User: Which surface of the aldehyde-activating protein from Alphaproteobacteria does this antibody Fv cover?

Target: MKLPLRGGCQCGAIRYEISKQPLTLYCCHCTTCQQQSSSAFGLSMLVERDGFRFTQGAPSAFSIPTDSKSNKLGLFCDKCGTRIANDTEGRPALSLKAGSLDDRARLRPVGHIWVKSAQDWMAFEDDTLIYEGPPDDSYYALMERWTAQELTDKPTS

Starting Fv: VH: QVQLVQSGAEVKKPGASVKVSCKGSGYGFTNRAMHWVRQAPGQRLEWIGEIDPLNGSAKYNQKFKGRVTLTVDISASTAYMELSSLRSEDTAVYYCARKEFRKKISRDIWGQGTLVTVSS VL: DVVMTQSPLSLPVTPGEPASISCRSSQSLINPIGENSLNWYLQKPGQSPQLLIYGDGYRTSGVPDRFSGSGSGTDFTLKISRVEAEDVGVYYCMQTVEYPRTFGQGTKVEIK

In silico complex, binder last:
């Protein structure tokens, strides 16, 4: 993708910039992501923390309980409700909600996680990665397929 | 009950090569990587490498440094592991393994194992 | 390479009693999103290995809930709340945080 990437909430109160290439892009079908996105899945882009900054405003946060007892913070705009990211302080990467990007028309995820809870009408492309639950390979296949896809799609508008 | 089907046992001399095949069901063959693991008699499991069937990209354990080649034939839903310059310490059972996802159920599927014996 | 160290290496048990297996890594197993990258396998006598637990303690489909995984970073534990006769075999931990993937030595669980 052509850096920097920019995005924000619907009302414009919160803006951000991404200065490093995303690590990967995938769909999470867990029931938490379905509820928080009000959708069949969450579209998650892994971005390095030291390549992400807010350029305007600061998001509100809420605690996301998980089965692994880790607390994740859901970042959102409290004026318009737009979800921005899921983030855990101190971790090297955060999960951006990719629908908040300004340039989102050509986003093509490379895989699907938590497919055991995917909605029954979901169809998957033949060549996509599929994980029953969370990735059991430390996200390496998702990252490698993303890198390969970016090299073949190198020219962007 | 579903299992990856591996080629049969092999007896080889030092310096030869062996090629083990691993046939999957064909369902979702490119949705997950194929892994190769071996176990010498009385020893721990040892990871050999993995291959992404979509693009043929492979990762290898450097212990084998250039002696291992992983390939796939997508149309046959078959993965191959070739080990060259065989040594007596390569005597082991060789396994292929992958995750298979079908009808919302994931299965960790292993081959039956292929015994490779290297002796003079 | 990441070194994985299991203890004990041999674990005789009485059916119905709990069992606990330790696995320690030479470096943190936290992946890029901050999750643990450790798998537990069971190899029953004469069989191929089977995955029991992966990641932050997720059980593979079909694995009984008497198996649980815990720990973080470099220290991990597999627990069997009540051992059954079918649980005998060699248990391995394996890290997936980096290449090459590496296994522990194995813990042989057997009925005494």

Reply: Mainly a loop-rich stretch from Trp114 to Tyr139 and the helix after it, where acidic and hydrophobic side chains mingle. The structures, and whether a swap strengthens, weakens or preserves binding, are computed rather than measured. H: and L: mark the antibody's heavy and light chains, and target residues have no prefix. Numbering is sequential along each chain.

User: The starting Fv is our first baseline. In CDR-H1, H:Arg32 rests against Tyr131 and forms a salt bridge with Asp136. How does H:R32H change affinity for the target?

Reply: It is predicted to lower it, so the baseline stays. Histidine contacts Ile130 and hydrogen-bonds to its backbone instead. Shorter and mostly neutral, it probably cannot replace arginine's charge pairing with Asp136.

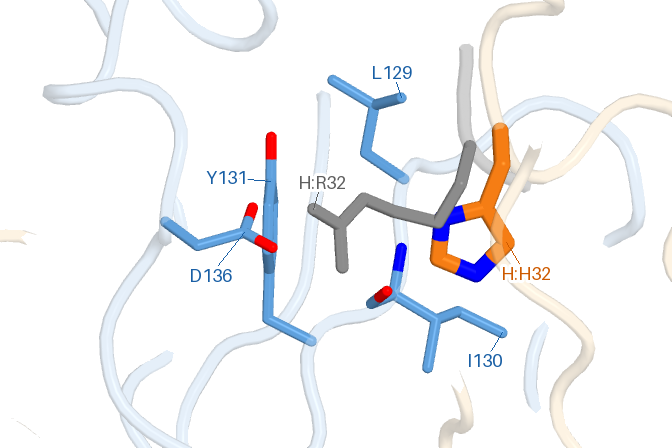
H:R32H, with the old side chain gray, the new one orange, and target residues including Ile130, Tyr131 and Asp136 blue. Here and below, any dashes link polar atoms that lie close in one sampled model; the text goes by what most predictions agree on, which may be fewer bonds.

User: In CDR-H3, H:Lys104 touches Lys116, hydrogen-bonds to the Ala118 backbone and pairs with Asp120. Is the H:K104Y variant a weaker or stronger partner?

Reply: Weaker, the predictions suggest. Tyrosine keeps only the Lys116 contact. The likely cost is the lost salt bridge and hydrogen bond, for which the neutral ring offers nothing new.

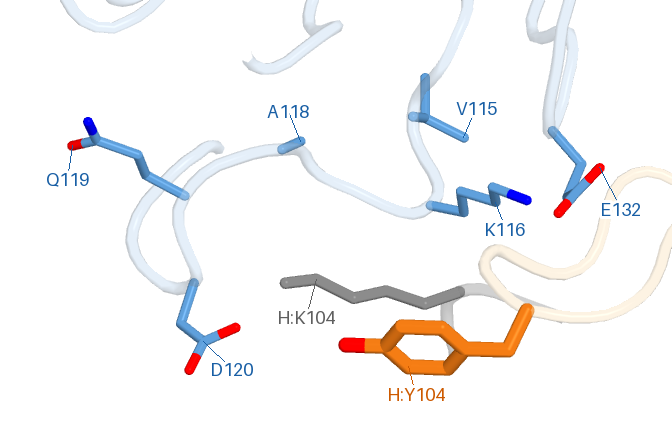
H:K104Y beside target Lys116, Ala118 and Asp120.

User: In the same loop, H:Phe101 lies against Val115 and Ile130. If we make H:F101M, do we lose affinity?

Reply: No, predicted affinity is kept, though a tie leaves the baseline as it is. Methionine only grazes Ile130, while H:Lys103 now contacts Val115, which may offset the missing ring.

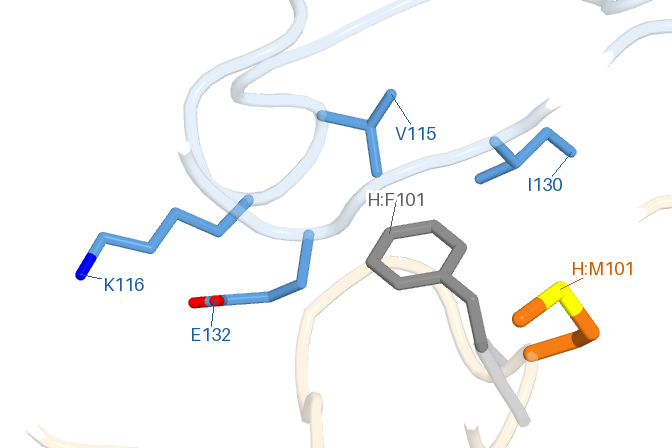
H:F101M beside target Val115 and Ile130.

User: Also in CDR-H3, H:Ser106 touches Glu132 and hydrogen-bonds to it through its own backbone. What does H:S106A do to affinity?

Reply: It is expected to leave it about unchanged. Alanine still touches Glu132, without the hydrogen bond, suggesting that neither that bond nor the serine hydroxyl contributes much.

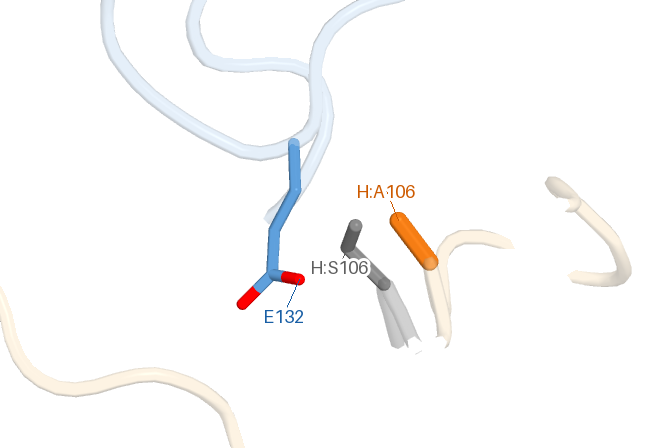
H:S106A beside target Glu132.

User: Back to H:Arg32 and its contacts with Tyr131 and Asp136. Does H:R32V make a weaker or stronger partner?

Reply: Weaker, as modelled. Valine hardly reaches Ile130, and the pose shifts. Some hydrogen bonds form elsewhere, but H:Phe101 leaves Val115, and H:Glu50 comes near the similarly charged Asp137. Both replacements at this position give up Tyr131 and Asp136, so arginine's reach and charge probably matter.

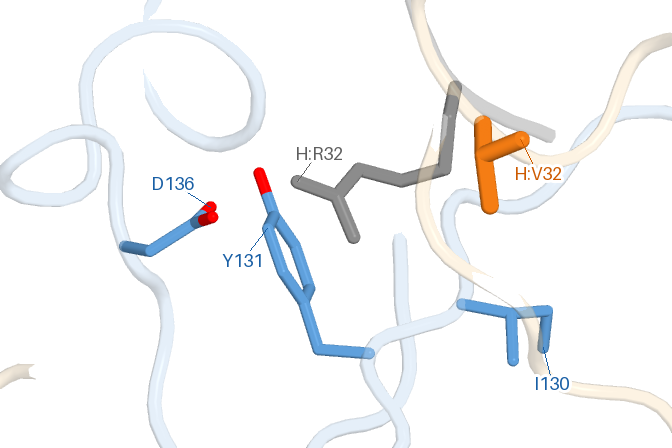
H:R32V with target Ile130, Tyr131 and Asp136.

User: The baseline still has H:Ser106, contacting only Glu132. If we make H:S106F, do we lose affinity?

Reply: No, we gain predicted affinity, and this becomes the baseline. Phenylalanine settles against Val115, Ile130, Tyr131 and Glu132, while H:Phe101 also reaches Phe124. The ring plausibly covers a hydrophobic patch that serine and alanine are too small to bury.

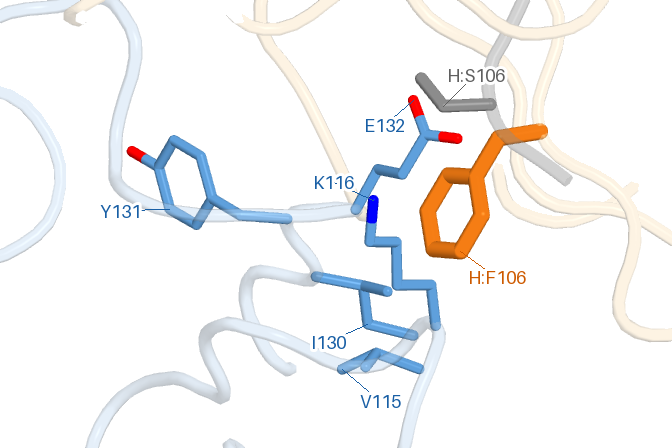
H:S106F among target Val115, Ile130, Tyr131 and Glu132.

User: With H:Phe106 now on that patch, how does H:F106K change affinity?

Reply: It is predicted to lower it sharply, so phenylalanine stays. No reliable binding arrangement emerges, leaving no contacts to interpret. Placing a charge against Val115 and Ile130 may be costly, even with acidic Glu132 nearby.

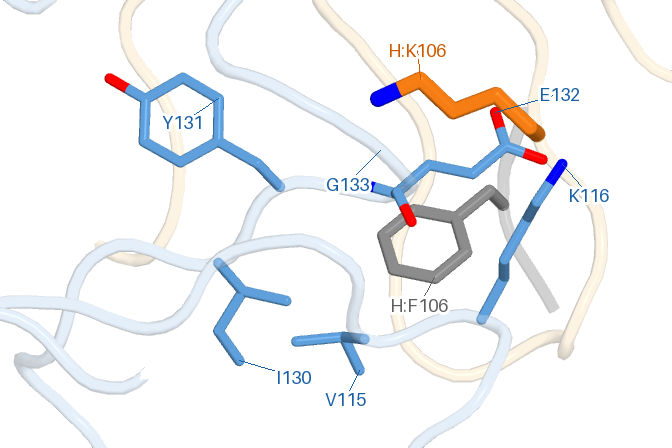
H:F106K laid onto the baseline's pose, near target Val115, Ile130, Tyr131 and Glu132.

User: In CDR-L2, L:Tyr58 leans on Trp114 and Pro134. Is the L:Y58L variant a weaker or stronger partner?

Reply: Neither, by prediction. Leucine meets the same residues, so nonpolar contact seems sufficient here, with or without a ring. The baseline keeps tyrosine.

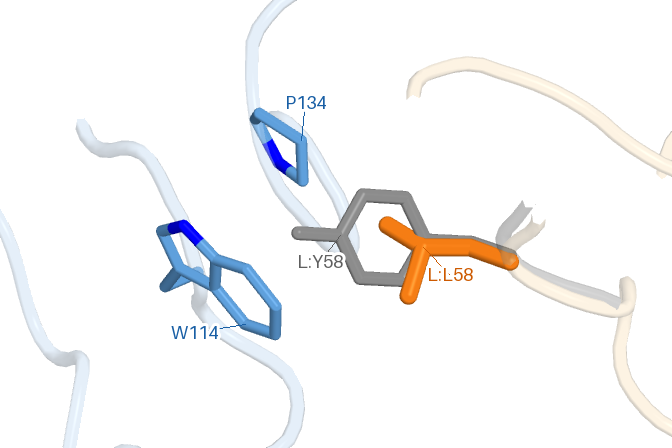
L:Y58L beside target Trp114 and Pro134.

User: Nearby, L:Thr60 has no consistent contact with the target. Does L:T60F cost us affinity?

Reply: No, computed affinity rises, and the swap joins the baseline. Phenylalanine lies against Glu132, and the framework residue L:Tyr54 now touches and hydrogen-bonds to that glutamate too. L:Ile30 also gains contact with Arg91. The larger side chain probably extends the interface and helps seat its neighbours.

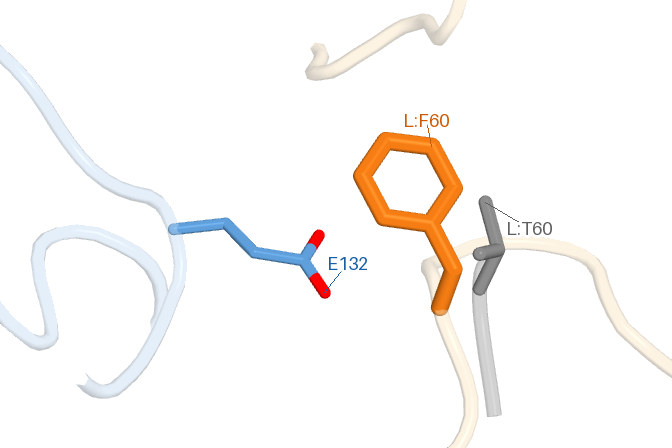
L:T60F beside target Glu132.

User: In CDR-L1 of this baseline, L:Pro32 shares a backbone-to-backbone hydrogen bond with Ala93. How does L:P32I change affinity?

Reply: It is predicted to raise it, and the swap is carried forward. Isoleucine keeps that bond and nestles against Pro92 and Ala93. L:Ile33 also reaches Ala93, and the L:Gly34 backbone bonds to Ser68. Added nonpolar contact, perhaps with release from proline's rigidity, may let the loop fit more closely.

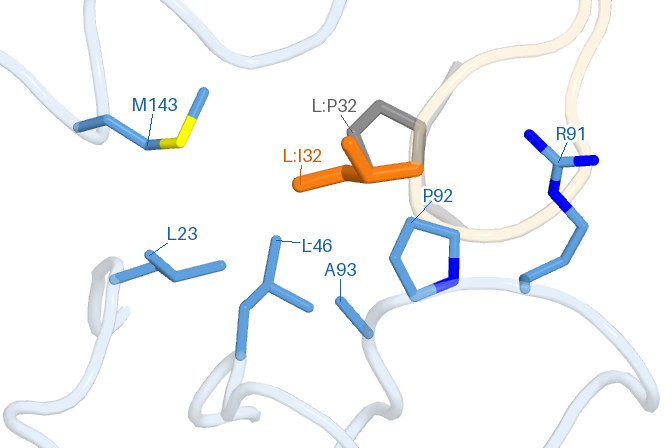
L:P32I near target Arg91, Pro92 and Ala93.

User: Next door, L:Ile33 contacts Leu46, Ala93 and Tyr139, and its backbone bonds to Thr88. Is L:I33L a weaker or stronger partner?

Reply: Apparently neither, as modelled. Leucine keeps the same packing partners, although the Thr88 bond and the backbone bond between L:Ile32 and Ala93 disappear. Hydrophobic bulk may matter more here than exact branching.

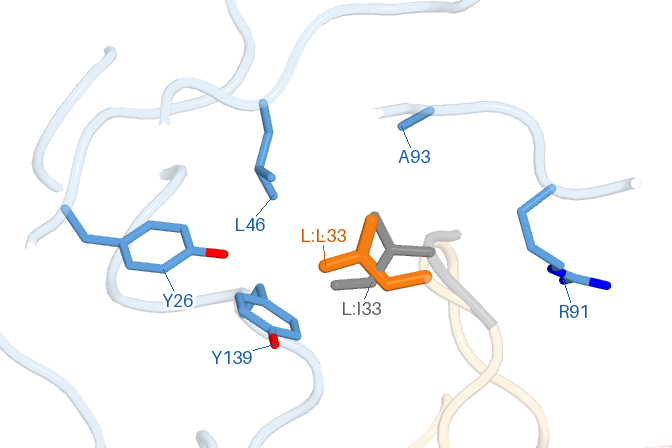
L:I33L among target Leu46, Ala93 and Tyr139.

User: In CDR-H1, H:Asn31 hydrogen-bonds to the backbones of Asp126 and Thr128, and both touches Ile130 and shares a backbone bond with it. If we make H:N31R, do we lose affinity?

Reply: No, it is expected to hold. Arginine preserves the Ile130 contacts, touches Asp126 and bonds to the backbones of Phe124, Glu125 and Asp126, giving up Thr128. It forms no salt bridge, and seems merely to trade one set of backbone bonds for another.

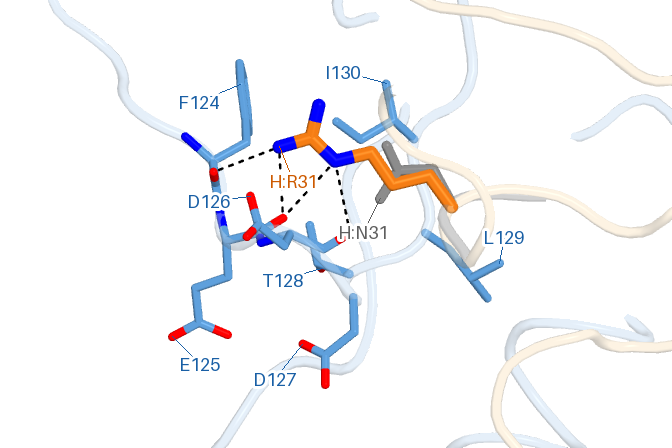
H:N31R along the target stretch from Phe124 to Ile130.

User: In CDR-L3, L:Glu98 only brushes Tyr140. How does L:E98Q affect affinity?

Reply: Predicted affinity stays about the same. Glutamine is just as marginal against Tyr140, so the charge at this position probably counts for little.

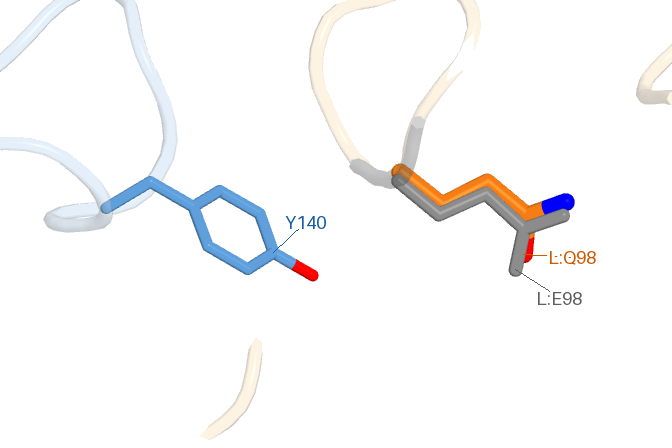
L:E98Q beside target Tyr140.

User: In that loop, L:Thr96 bonds to the Asp136 backbone, touches Asp137 and uses its own backbone to bond to Ser138. Is the L:T96Y variant weaker or stronger?

Reply: Neither, the predictions suggest. Tyrosine spreads over Asp136, Asp137 and Ser138 and keeps the Ser138 bond. However, the Asp136 bond goes, as do contacts of L:Tyr54 with Asp136 and L:Arg101 with Asp137, and the packing of H:Asp52 against Arg145. Gains and losses may cancel.

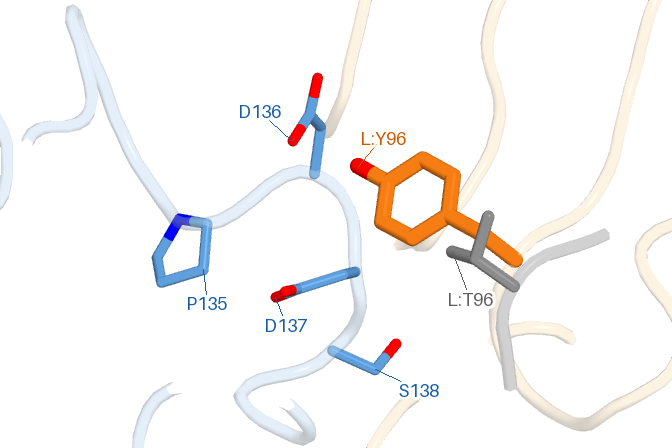
L:T96Y beside target Asp136, Asp137 and Ser138.

User: In CDR-L1, L:Ile30 rests on Arg91 and bonds to it through its own backbone. If we make L:I30V, does affinity fall?

Reply: No, modelled affinity is kept. Valine makes both contacts, so isoleucine's extra carbon appears dispensable.

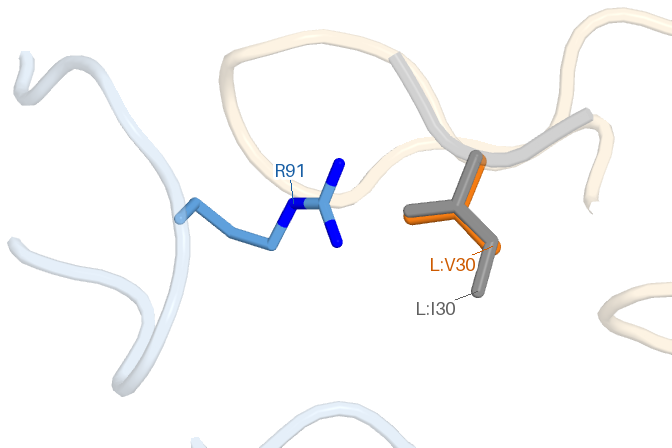
L:I30V beside target Arg91.

User: Which design comes out best across these rounds?

Reply: The baseline carrying H:S106F, L:T60F and L:P32I. It is predicted to be a far better binder than the start, and its interface is modelled with confidence.

Final Fv: VH: QVQLVQSGAEVKKPGASVKVSCKGSGYGFTNRAMHWVRQAPGQRLEWIGEIDPLNGSAKYNQKFKGRVTLTVDISASTAYMELSSLRSEDTAVYYCARKEFRKKIFRDIWGQGTLVTVSS VL: DVVMTQSPLSLPVTPGEPASISCRSSQSLINIIGENSLNWYLQKPGQSPQLLIYGDGYRFSGVPDRFSGSGSGTDFTLKISRVEAEDVGVYYCMQTVEYPRTFGQGTKVEIK

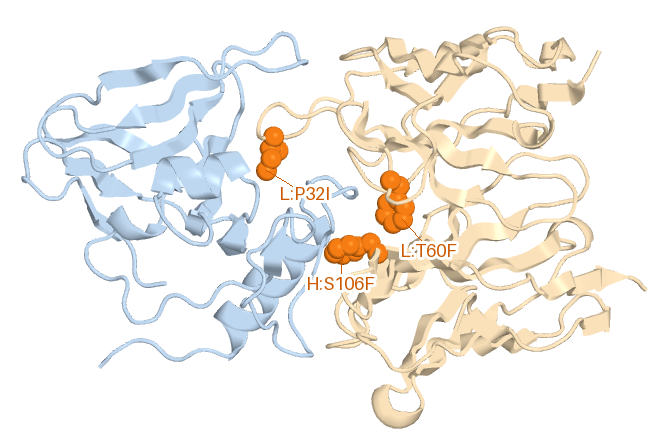
The whole final complex, with the target pale blue, the binder pale orange, and the side chains from H:S106F, L:T60F and L:P32I as orange spheres.

User: What does this target want from a binder?

Reply: The predictions favor positive side chains that reach its acidic loop residues, namely H:Arg32 at Asp136 and H:Lys104 at Asp120. Salt bridges from H:Lys99 to Asp136, H:Lys59 to Glu144 and H:Asp52 to Arg145 also appear, though no round tests them.

They also favor nonpolar bulk at particular sites: phenylalanine at H:106 over Val115, Ile130 and Tyr131, phenylalanine at L:60 against Glu132, and isoleucine at L:32 against Pro92 and Ala93. Positions H:101, L:30, L:33 and L:58 each accept the other hydrophobic residue tried, while larger side chains at H:31 and L:96, or a neutral one at L:98, bring no predicted gain.

Avoid short or neutral replacements that break the salt bridges at H:32 and H:104, and above all avoid lysine at H:106, where the binder faces a hydrophobic patch.